Biochemist: The target is thioredoxin, with this sequence: MSSDLPVVVDFWAPWCGPCKQFAPIFEMVAAPFAERARFVKANTQNETVLGQRYNIRSIPTIAIFHHEQELARVSGAMSPQQLHKWLEEVLGGVGW

The starting antibody Fv is: VH: EVQLVESGGGLIQPGGSLRLSCAASGFTFSRSHMSWVRQAPGKGLEWVSVIYTGGYTFYADSVKGRFTISRDNSKNTLYLQMSSLRAEDTAVYYCAREGRTGLDYWGQGTMVTVSS VL: DIQMTQSPFTLSASVGDRVTITCRASQSIGNYLNWYQQKPGKAPKLLIYAASNLQSGVPSRFSGSESGTDFTLTISSLQPEDFATYYCQQDFDTPDTFGQGTKVEIK

Modelled complex:
Amino acid sequence: MSSDLPVVVDFWAPWCGPCKQFAPIFEMVAAPFAERARFVKANTQNETVLGQRYNIRSIPTIAIFHHEQELARVSGAMSPQQLHKWLEEVLGGVGW
Amino acid sequence: EVQLVESGGGLIQPGGSLRLSCAASGFTFSRSHMSWVRQAPGKGLEWVSVIYTGGYTFYADSVKGRFTISRDNSKNTLYLQMSSLRAEDTAVYYCAREGRTGLDYWGQGTMVTVSS
Amino acid sequence: DIQMTQSPFTLSASVGDRVTITCRASQSIGNYLNWYQQKPGKAPKLLIYAASNLQSGVPSRFSGSESGTDFTLTISSLQPEDFATYYCQQDFDTPDTFGQGTKVEIK
């Protein structure tokens, strides 16, 4: 039951304009990966402990976790193509 | 030194099939996204297809359903299987590596001529 | 699809001239714009990536800039080896699209 899938997290806040512009990209690119990863948004304003726990220094930050371990992170919004390519790079070997 | 060498081009009749190959060396092929770009004689560059490291593929509308991009990481080789070829597919076909952004290395191309 | 409109299609210039080539995207693409140089009979060569970053080995006379959806390639002092065709390309979203090209010719 506990998911063995990697988790892709979008760390964001409501005051962050770039975060809001990135949100639809994050949601759109998630679809091809529905069987390979879980996609979660983390509101750092409402849950400041998350920003501290994962050492989030800027937003948006997108990070990938698997088995409690951070595999990769990127600070800043990405284009649809760049996000897709990055996910393919990081997730290519996971779950095999 | 990064090298990309295309092969398999030639003269083919309309409706025919042809498989292009691109031999790669000088980098970790399995960790690179790879693309095909073509250029008709005297014309500009046209993106054809990409294959990502995880195997996901995209195609230009002009070639969807007729062309298949694939890779064999054990042979460091990129492929383009072309079928139902048309005169407008006549072009030099370039193999290219995706950098972090942009196509940072290109082969010298292989010519495909589709003519009766 | 994102259309890239490149201008001019042909440009005549002399060695030493400052040359400017413009590329316009049909929508916002951030800085996901690349510039390539192609000489006759040769493969294209990446010059500039992410709108303004010089690729390794490219002379500093080349520069790129952006303003909104308009992107500019500038050659500050044209050299004999710079007579070529230049292409812009967006890689913001798939499918990738190229401009039609700008041929820079000797005047």

Structural biologist: Every structure and every effect on binding here comes from computation, not experiment.

Biochemist: The first trial is H:T53H, with each chain numbered sequentially, H: for heavy, L: for light and no prefix for the target. True or false: it weakens predicted binding.

Structural biologist: True, by a lot. H:Thr53, in CDR-H2, hydrogen-bonds to the backbone of Glu88 on a target helix. With histidine there is no reliable model of the complex. I infer that a ring is too bulky so close to the helix.

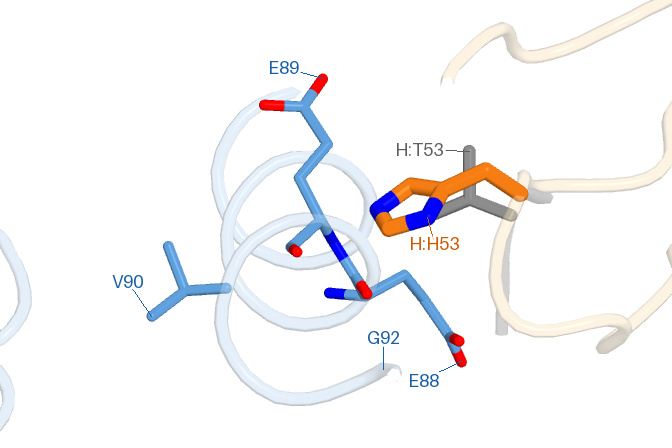
H:T53H laid onto the earlier pose near Glu88 and Glu89, with the old side chain gray, the new one orange and target residues blue. Here and below, any dashes link polar atoms that lie close in one sampled model; a bond that most other predictions lack is treated as absent in the text.

Biochemist: Does H:R100N tend to improve or spoil binding in the predictions?

Structural biologist: It spoils it badly. H:Arg100, in CDR-H3, only grazes Gln82 and Lys85, yet asparagine leaves the binding pose uncertain. Such faint contacts don't explain the loss, though the positive charge may matter.

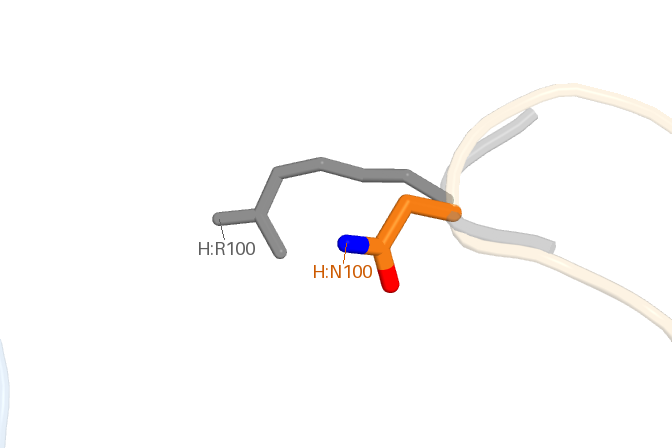
H:R100N laid onto the earlier pose, with no target residue close enough to be drawn.

Biochemist: Pick the word for the predicted binding of H:Y56H: stronger or weaker?

Structural biologist: Stronger. H:Tyr56, in CDR-H2, rests against Pro32 and His84. Histidine keeps both, also packs against Phe33 and Glu88, and hydrogen-bonds to His84 and Glu88. Its backbone bonds to Glu88 too, as does that of H:Gly55. A smaller, polar ring seems to let the loop settle between the target's loop and helix. This becomes the best design so far.

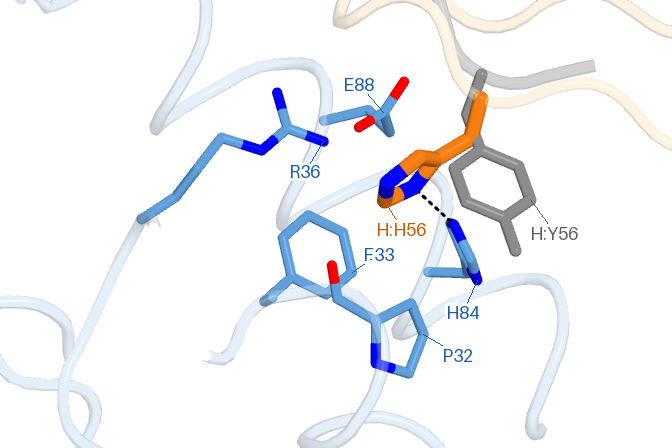
H:Y56H with target residues Pro32, Phe33, His84 and Glu88.

Biochemist: With H:His56 in place, does L:Y32F improve the computed affinity?

Structural biologist: No, it drops. L:Tyr32, in CDR-L1, lies against Ser79 and Gln82 and hydrogen-bonds to the Ser79 backbone. Phenylalanine preserves the packing but has no hydroxyl for the bond. Perhaps a ring this large suits these polar neighbours poorly without it.

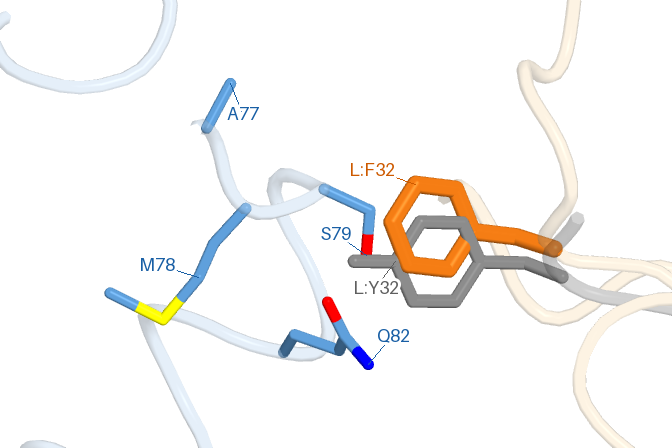
L:Y32F beside target residues Ser79 and Gln82.

Biochemist: Determine whether predicted binding rises after H:F58H.

Structural biologist: No, it falls. H:Phe58, in CDR-H2, packs against His84, whereas histidine hardly reaches it. The larger, more hydrophobic ring probably covers that target side chain better.

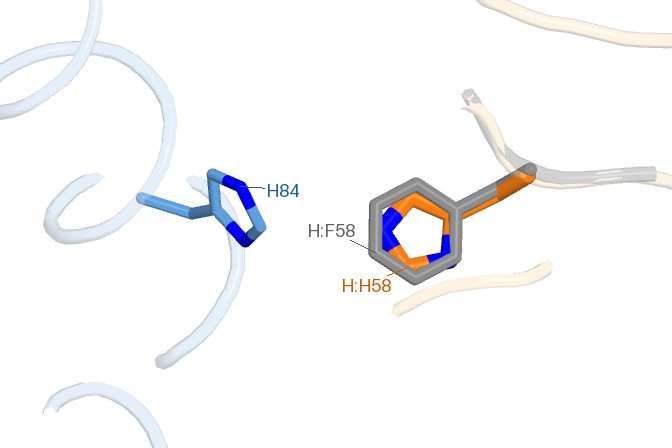
H:F58H next to target residue His84.

Biochemist: True or false: H:H56Y/L:D96N makes a weaker binder in the model.

Structural biologist: True, much weaker. H:Tyr56 gains a bond to the Pro32 backbone but gives up the Phe33 contact and the bonds to His84 and Glu88. In CDR-L3, L:Asn96 bonds to Gln81 as aspartate does, though without the charge. Elsewhere, H:His33 and H:Thr53 lose their bonds to the helix backbone, and H:His33 stops packing against Glu89. The heavy chain appears to loosen, but this trial can't divide the blame.

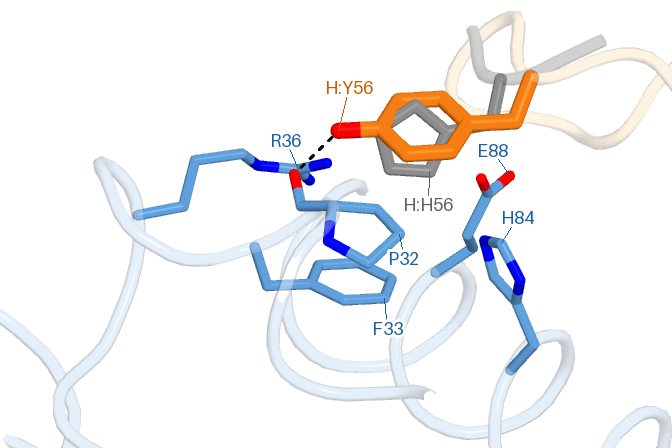
The H:H56Y change among target residues Pro32, Phe33, His84 and Glu88.

Biochemist: Is H:H33E expected to help or harm binding?

Structural biologist: To harm it severely. H:His33, in CDR-H1, sits against Lys85 and Glu89, bonding to the backbone of the former and the side chain of the latter. Glutamate yields no dependable pose. It lacks the ring, cannot normally donate a hydrogen bond, and is probably repelled by Glu88 and Glu89.

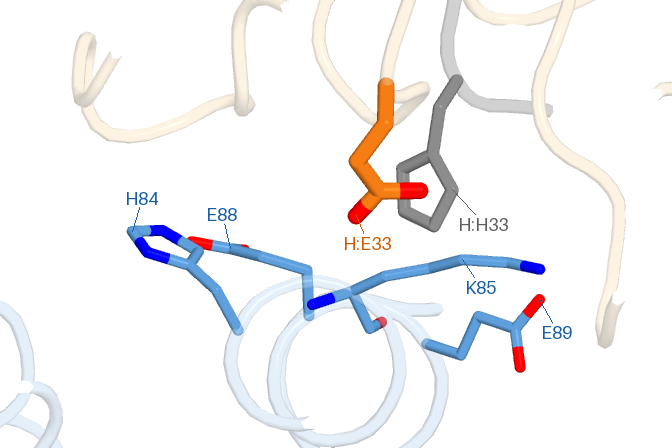
H:H33E near target residues Lys85, Glu88 and Glu89.

Biochemist: Stronger or weaker for H:H33Y/H:T53Y, as predicted?

Structural biologist: Far weaker. The pair replaces the histidine holding Lys85 and Glu89 and the threonine bonded to the Glu88 backbone, and no convincing complex emerges. Two tyrosines may crowd this stretch of helix, though either could be responsible alone.

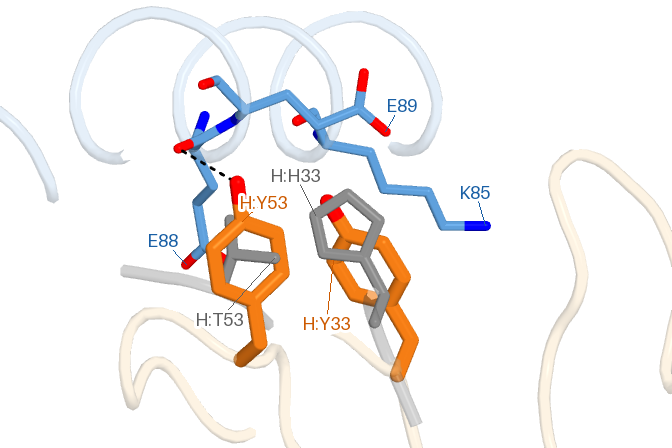
H:H33Y/H:T53Y with target residues Lys85, Glu88 and Glu89.

Biochemist: Tell me whether L:F92Y/L:D96E improves the modelled affinity.

Structural biologist: Yes, it improves. Both CDR-L3 positions keep their contacts. L:Tyr92 packs against Ser79 and Pro80 and uses its backbone to bond to Ser79 and the Gln81 backbone, while L:Glu96 still bonds to Gln81.

The differences lie nearby. H:Tyr52 now packs against Gln81 and bonds to it, and H:Glu98 adds packing against Lys85. L:Thr94 loses its Gln81 bond, and H:His33 its bond to the Lys85 backbone. The longer acid may reposition Gln81, but neither change is tested alone. Both carry forward in the best design so far.

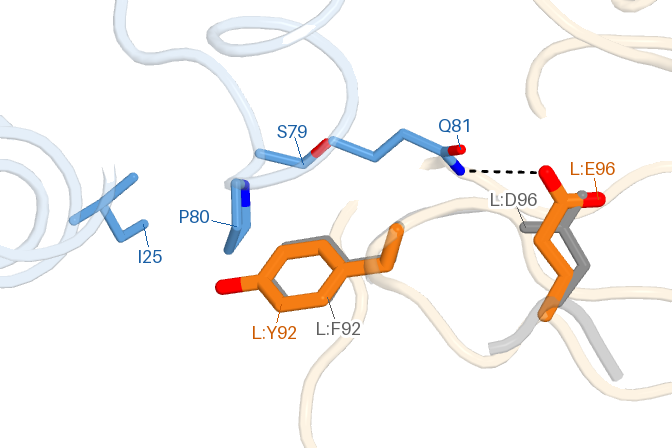
L:F92Y/L:D96E around target residues Ser79, Pro80 and Gln81.

Biochemist: Determine whether computed binding rises after H:H33R/H:Y52L.

Structural biologist: No, it falls steeply. H:Tyr52, in CDR-H2, spans Gln81, His84, Lys85 and Glu88, with H:His33 alongside on Lys85 and Glu89. Replacing both leaves no trustworthy pose. Arginine could in principle pair with Glu89, but losing two rings may outweigh that. Their separate effects are unresolved.

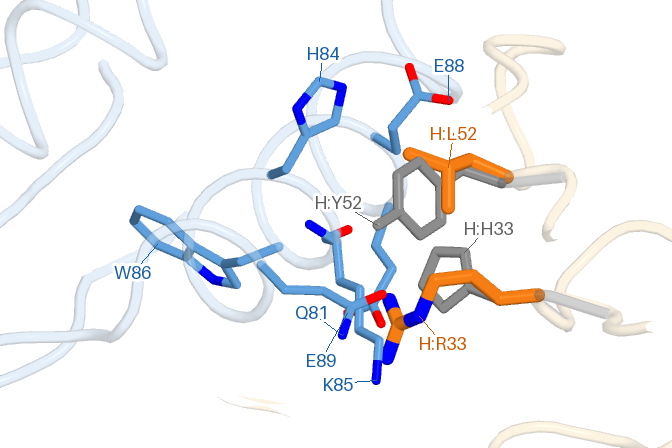
H:H33R/H:Y52L laid onto the earlier pose near Gln81, His84, Lys85, Glu88 and Glu89.

Biochemist: True or false: H:Y52Q/H:G54W weakens predicted binding.

Structural biologist: True, drastically. Glutamine replaces the tyrosine's broad face, and tryptophan replaces a CDR-H2 glycine whose backbone bonds to Glu88. The model cannot place this variant with any certainty. Lost packing, added bulk or a distorted loop could each account for it.

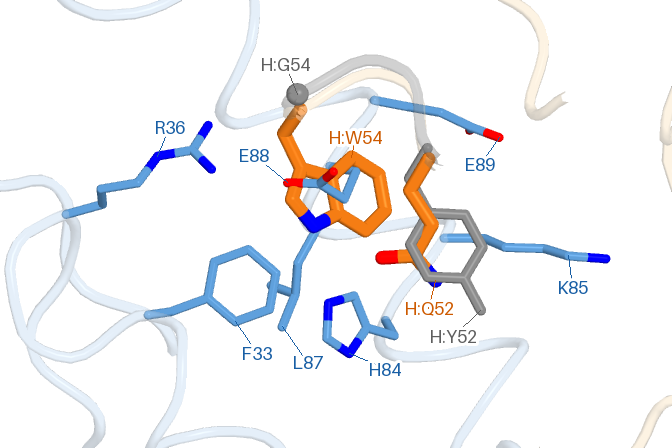
H:Y52Q/H:G54W laid onto the earlier pose near Phe33, His84, Lys85 and Glu88.

Biochemist: Does H:H56Y on its own tend to improve or spoil modelled binding?

Structural biologist: It tends to spoil it. Tyrosine retains only Pro32 and His84, losing the packing against Phe33 and Glu88 and the bonds to His84 and Glu88. H:His33 regains its bond to the Lys85 backbone, which apparently doesn't compensate. The drop is milder than with L:D96N included, hinting that asparagine also hurts, although the light chains otherwise differ too.

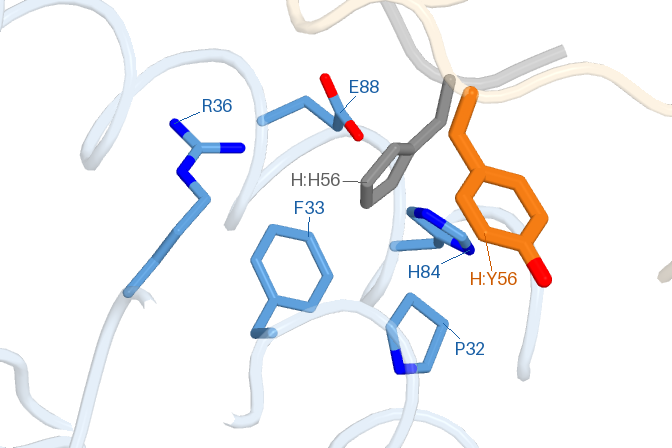
H:H56Y beside target residues Pro32, Phe33, His84 and Glu88.

Biochemist: Which word fits the prediction for H:G55H, stronger or weaker?

Structural biologist: Neither; about equal. This CDR-H2 position bonds to Glu88 through its backbone with either residue. The added ring finds no partner, which probably explains the indifference. The glycine stays.

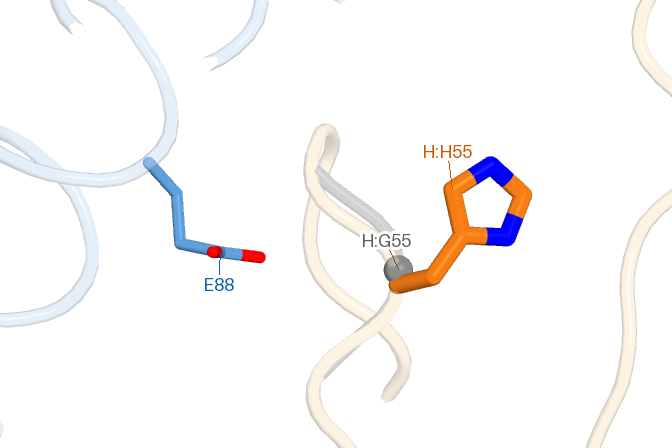
H:G55H near target residue Glu88.

Biochemist: Does H:Y52V improve the predicted affinity?

Structural biologist: No, it drops sharply. With tyrosine's packing along the helix and its Gln81 bond at stake, this single change is enough to make the pose unreliable. Valine is hydrophobic, but likely too short to reach from Gln81 to Glu88, and it has no hydroxyl.

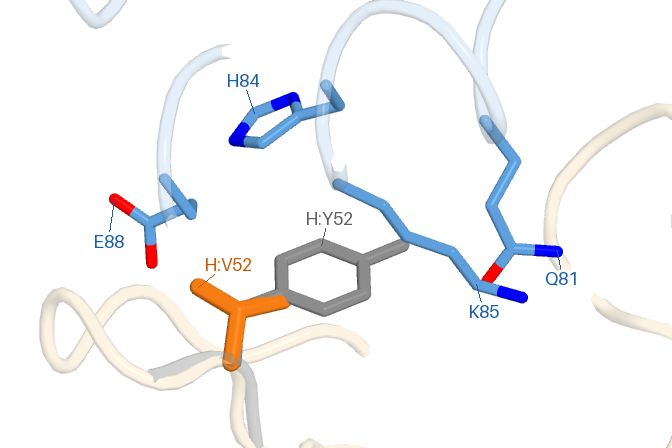
H:Y52V laid onto the earlier pose facing Gln81, His84, Lys85 and Glu88.

Biochemist: Determine whether modelled binding rises after L:Y32V.

Structural biologist: Yes, it rises. Valine gives up tyrosine's bond to the Ser79 backbone and only brushes Ser79 and Gln82, so the contacts don't explain the gain. Since phenylalanine fares worse than tyrosine, one possibility is that the ring carries a cost that the hydroxyl partly repays and valine avoids. L:Val32 joins the best design so far.

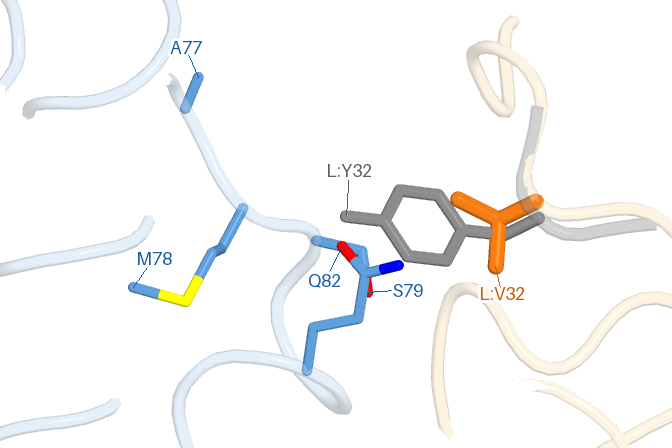
L:Y32V beside target residues Ser79 and Gln82.

Biochemist: True or false: H:Y52K is expected to bind more weakly.

Structural biologist: True, far more weakly, with no credible pose. Lysine has length and could pair with Glu88, but a flexible chain presumably cannot replace the flat ring across Gln81, His84 and Lys85. It also brings a positive charge close to Lys85.

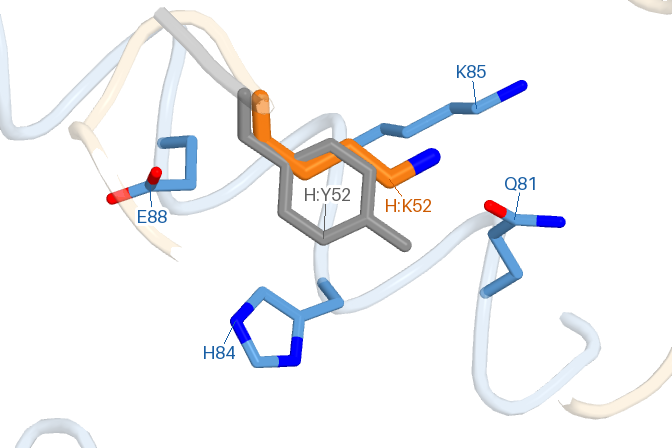
H:Y52K laid onto the earlier pose near Gln81, His84, Lys85 and Glu88.

Biochemist: Is H:Y52A predicted to improve or spoil binding?

Structural biologist: To spoil it heavily. Alanine removes both the ring that lies along the helix and the hydroxyl that bonds to Gln81, and the pose is again uncertain. As alanine adds neither bulk nor charge, the loss of the tyrosine itself is the likely cause.

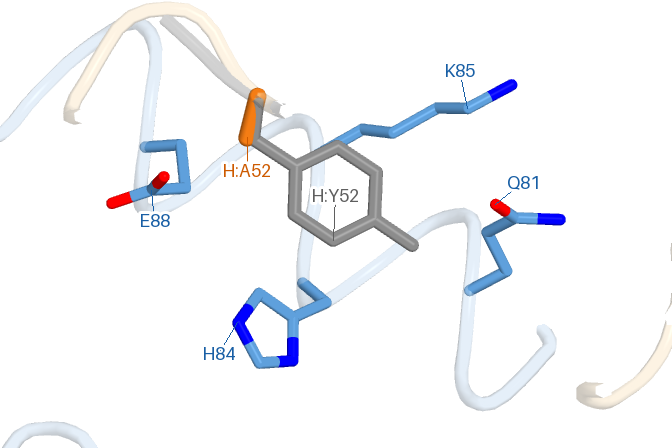
H:Y52A laid onto the earlier pose opposite Gln81, His84, Lys85 and Glu88.

Biochemist: Which design comes out best overall?

Structural biologist: The one carrying H:Y56H/L:Y32V/L:F92Y/L:D96E. It has a confidently modelled interface and is predicted to bind far better than the start: VH: EVQLVESGGGLIQPGGSLRLSCAASGFTFSRSHMSWVRQAPGKGLEWVSVIYTGGHTFYADSVKGRFTISRDNSKNTLYLQMSSLRAEDTAVYYCAREGRTGLDYWGQGTMVTVSS VL: DIQMTQSPFTLSASVGDRVTITCRASQSIGNVLNWYQQKPGKAPKLLIYAASNLQSGVPSRFSGSESGTDFTLTISSLQPEDFATYYCQQDYDTPETFGQGTKVEIK

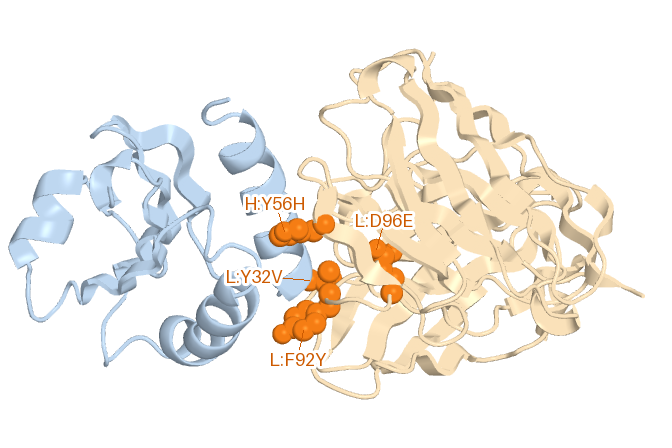
The whole final complex, with the target pale blue, the binder pale orange and side chains that differ from the start as orange spheres.

Biochemist: What does this target want from a binder?

Structural biologist: The predictions favor a close fit along the helix from Pro80 to Glu89. The heavy chain supplies rings: H:Tyr52 across Gln81, His84, Lys85 and Glu88, H:His33 on Lys85 and Glu89, and H:Phe58 on His84. The small polar ring of H:His56 links the helix to Pro32 and Phe33. Compact H:Thr53 and the backbone from H:Gly54 to H:His56 bond to Glu88. Charges are matched in the final model, where H:Glu98 forms a salt bridge with Lys85 and H:Arg100 one with Glu89.

On the light chain, the predictions favor L:Tyr92 together with L:Glu96, covering Ser79 and Pro80 and bonding to Gln81, plus a small side chain such as valine at L:32.

They argue against non-aromatic replacements for H:Tyr52, an acid at H:33, bulk at H:53, tyrosine at H:56, histidine at H:58, asparagine at H:100 and phenylalanine at L:32.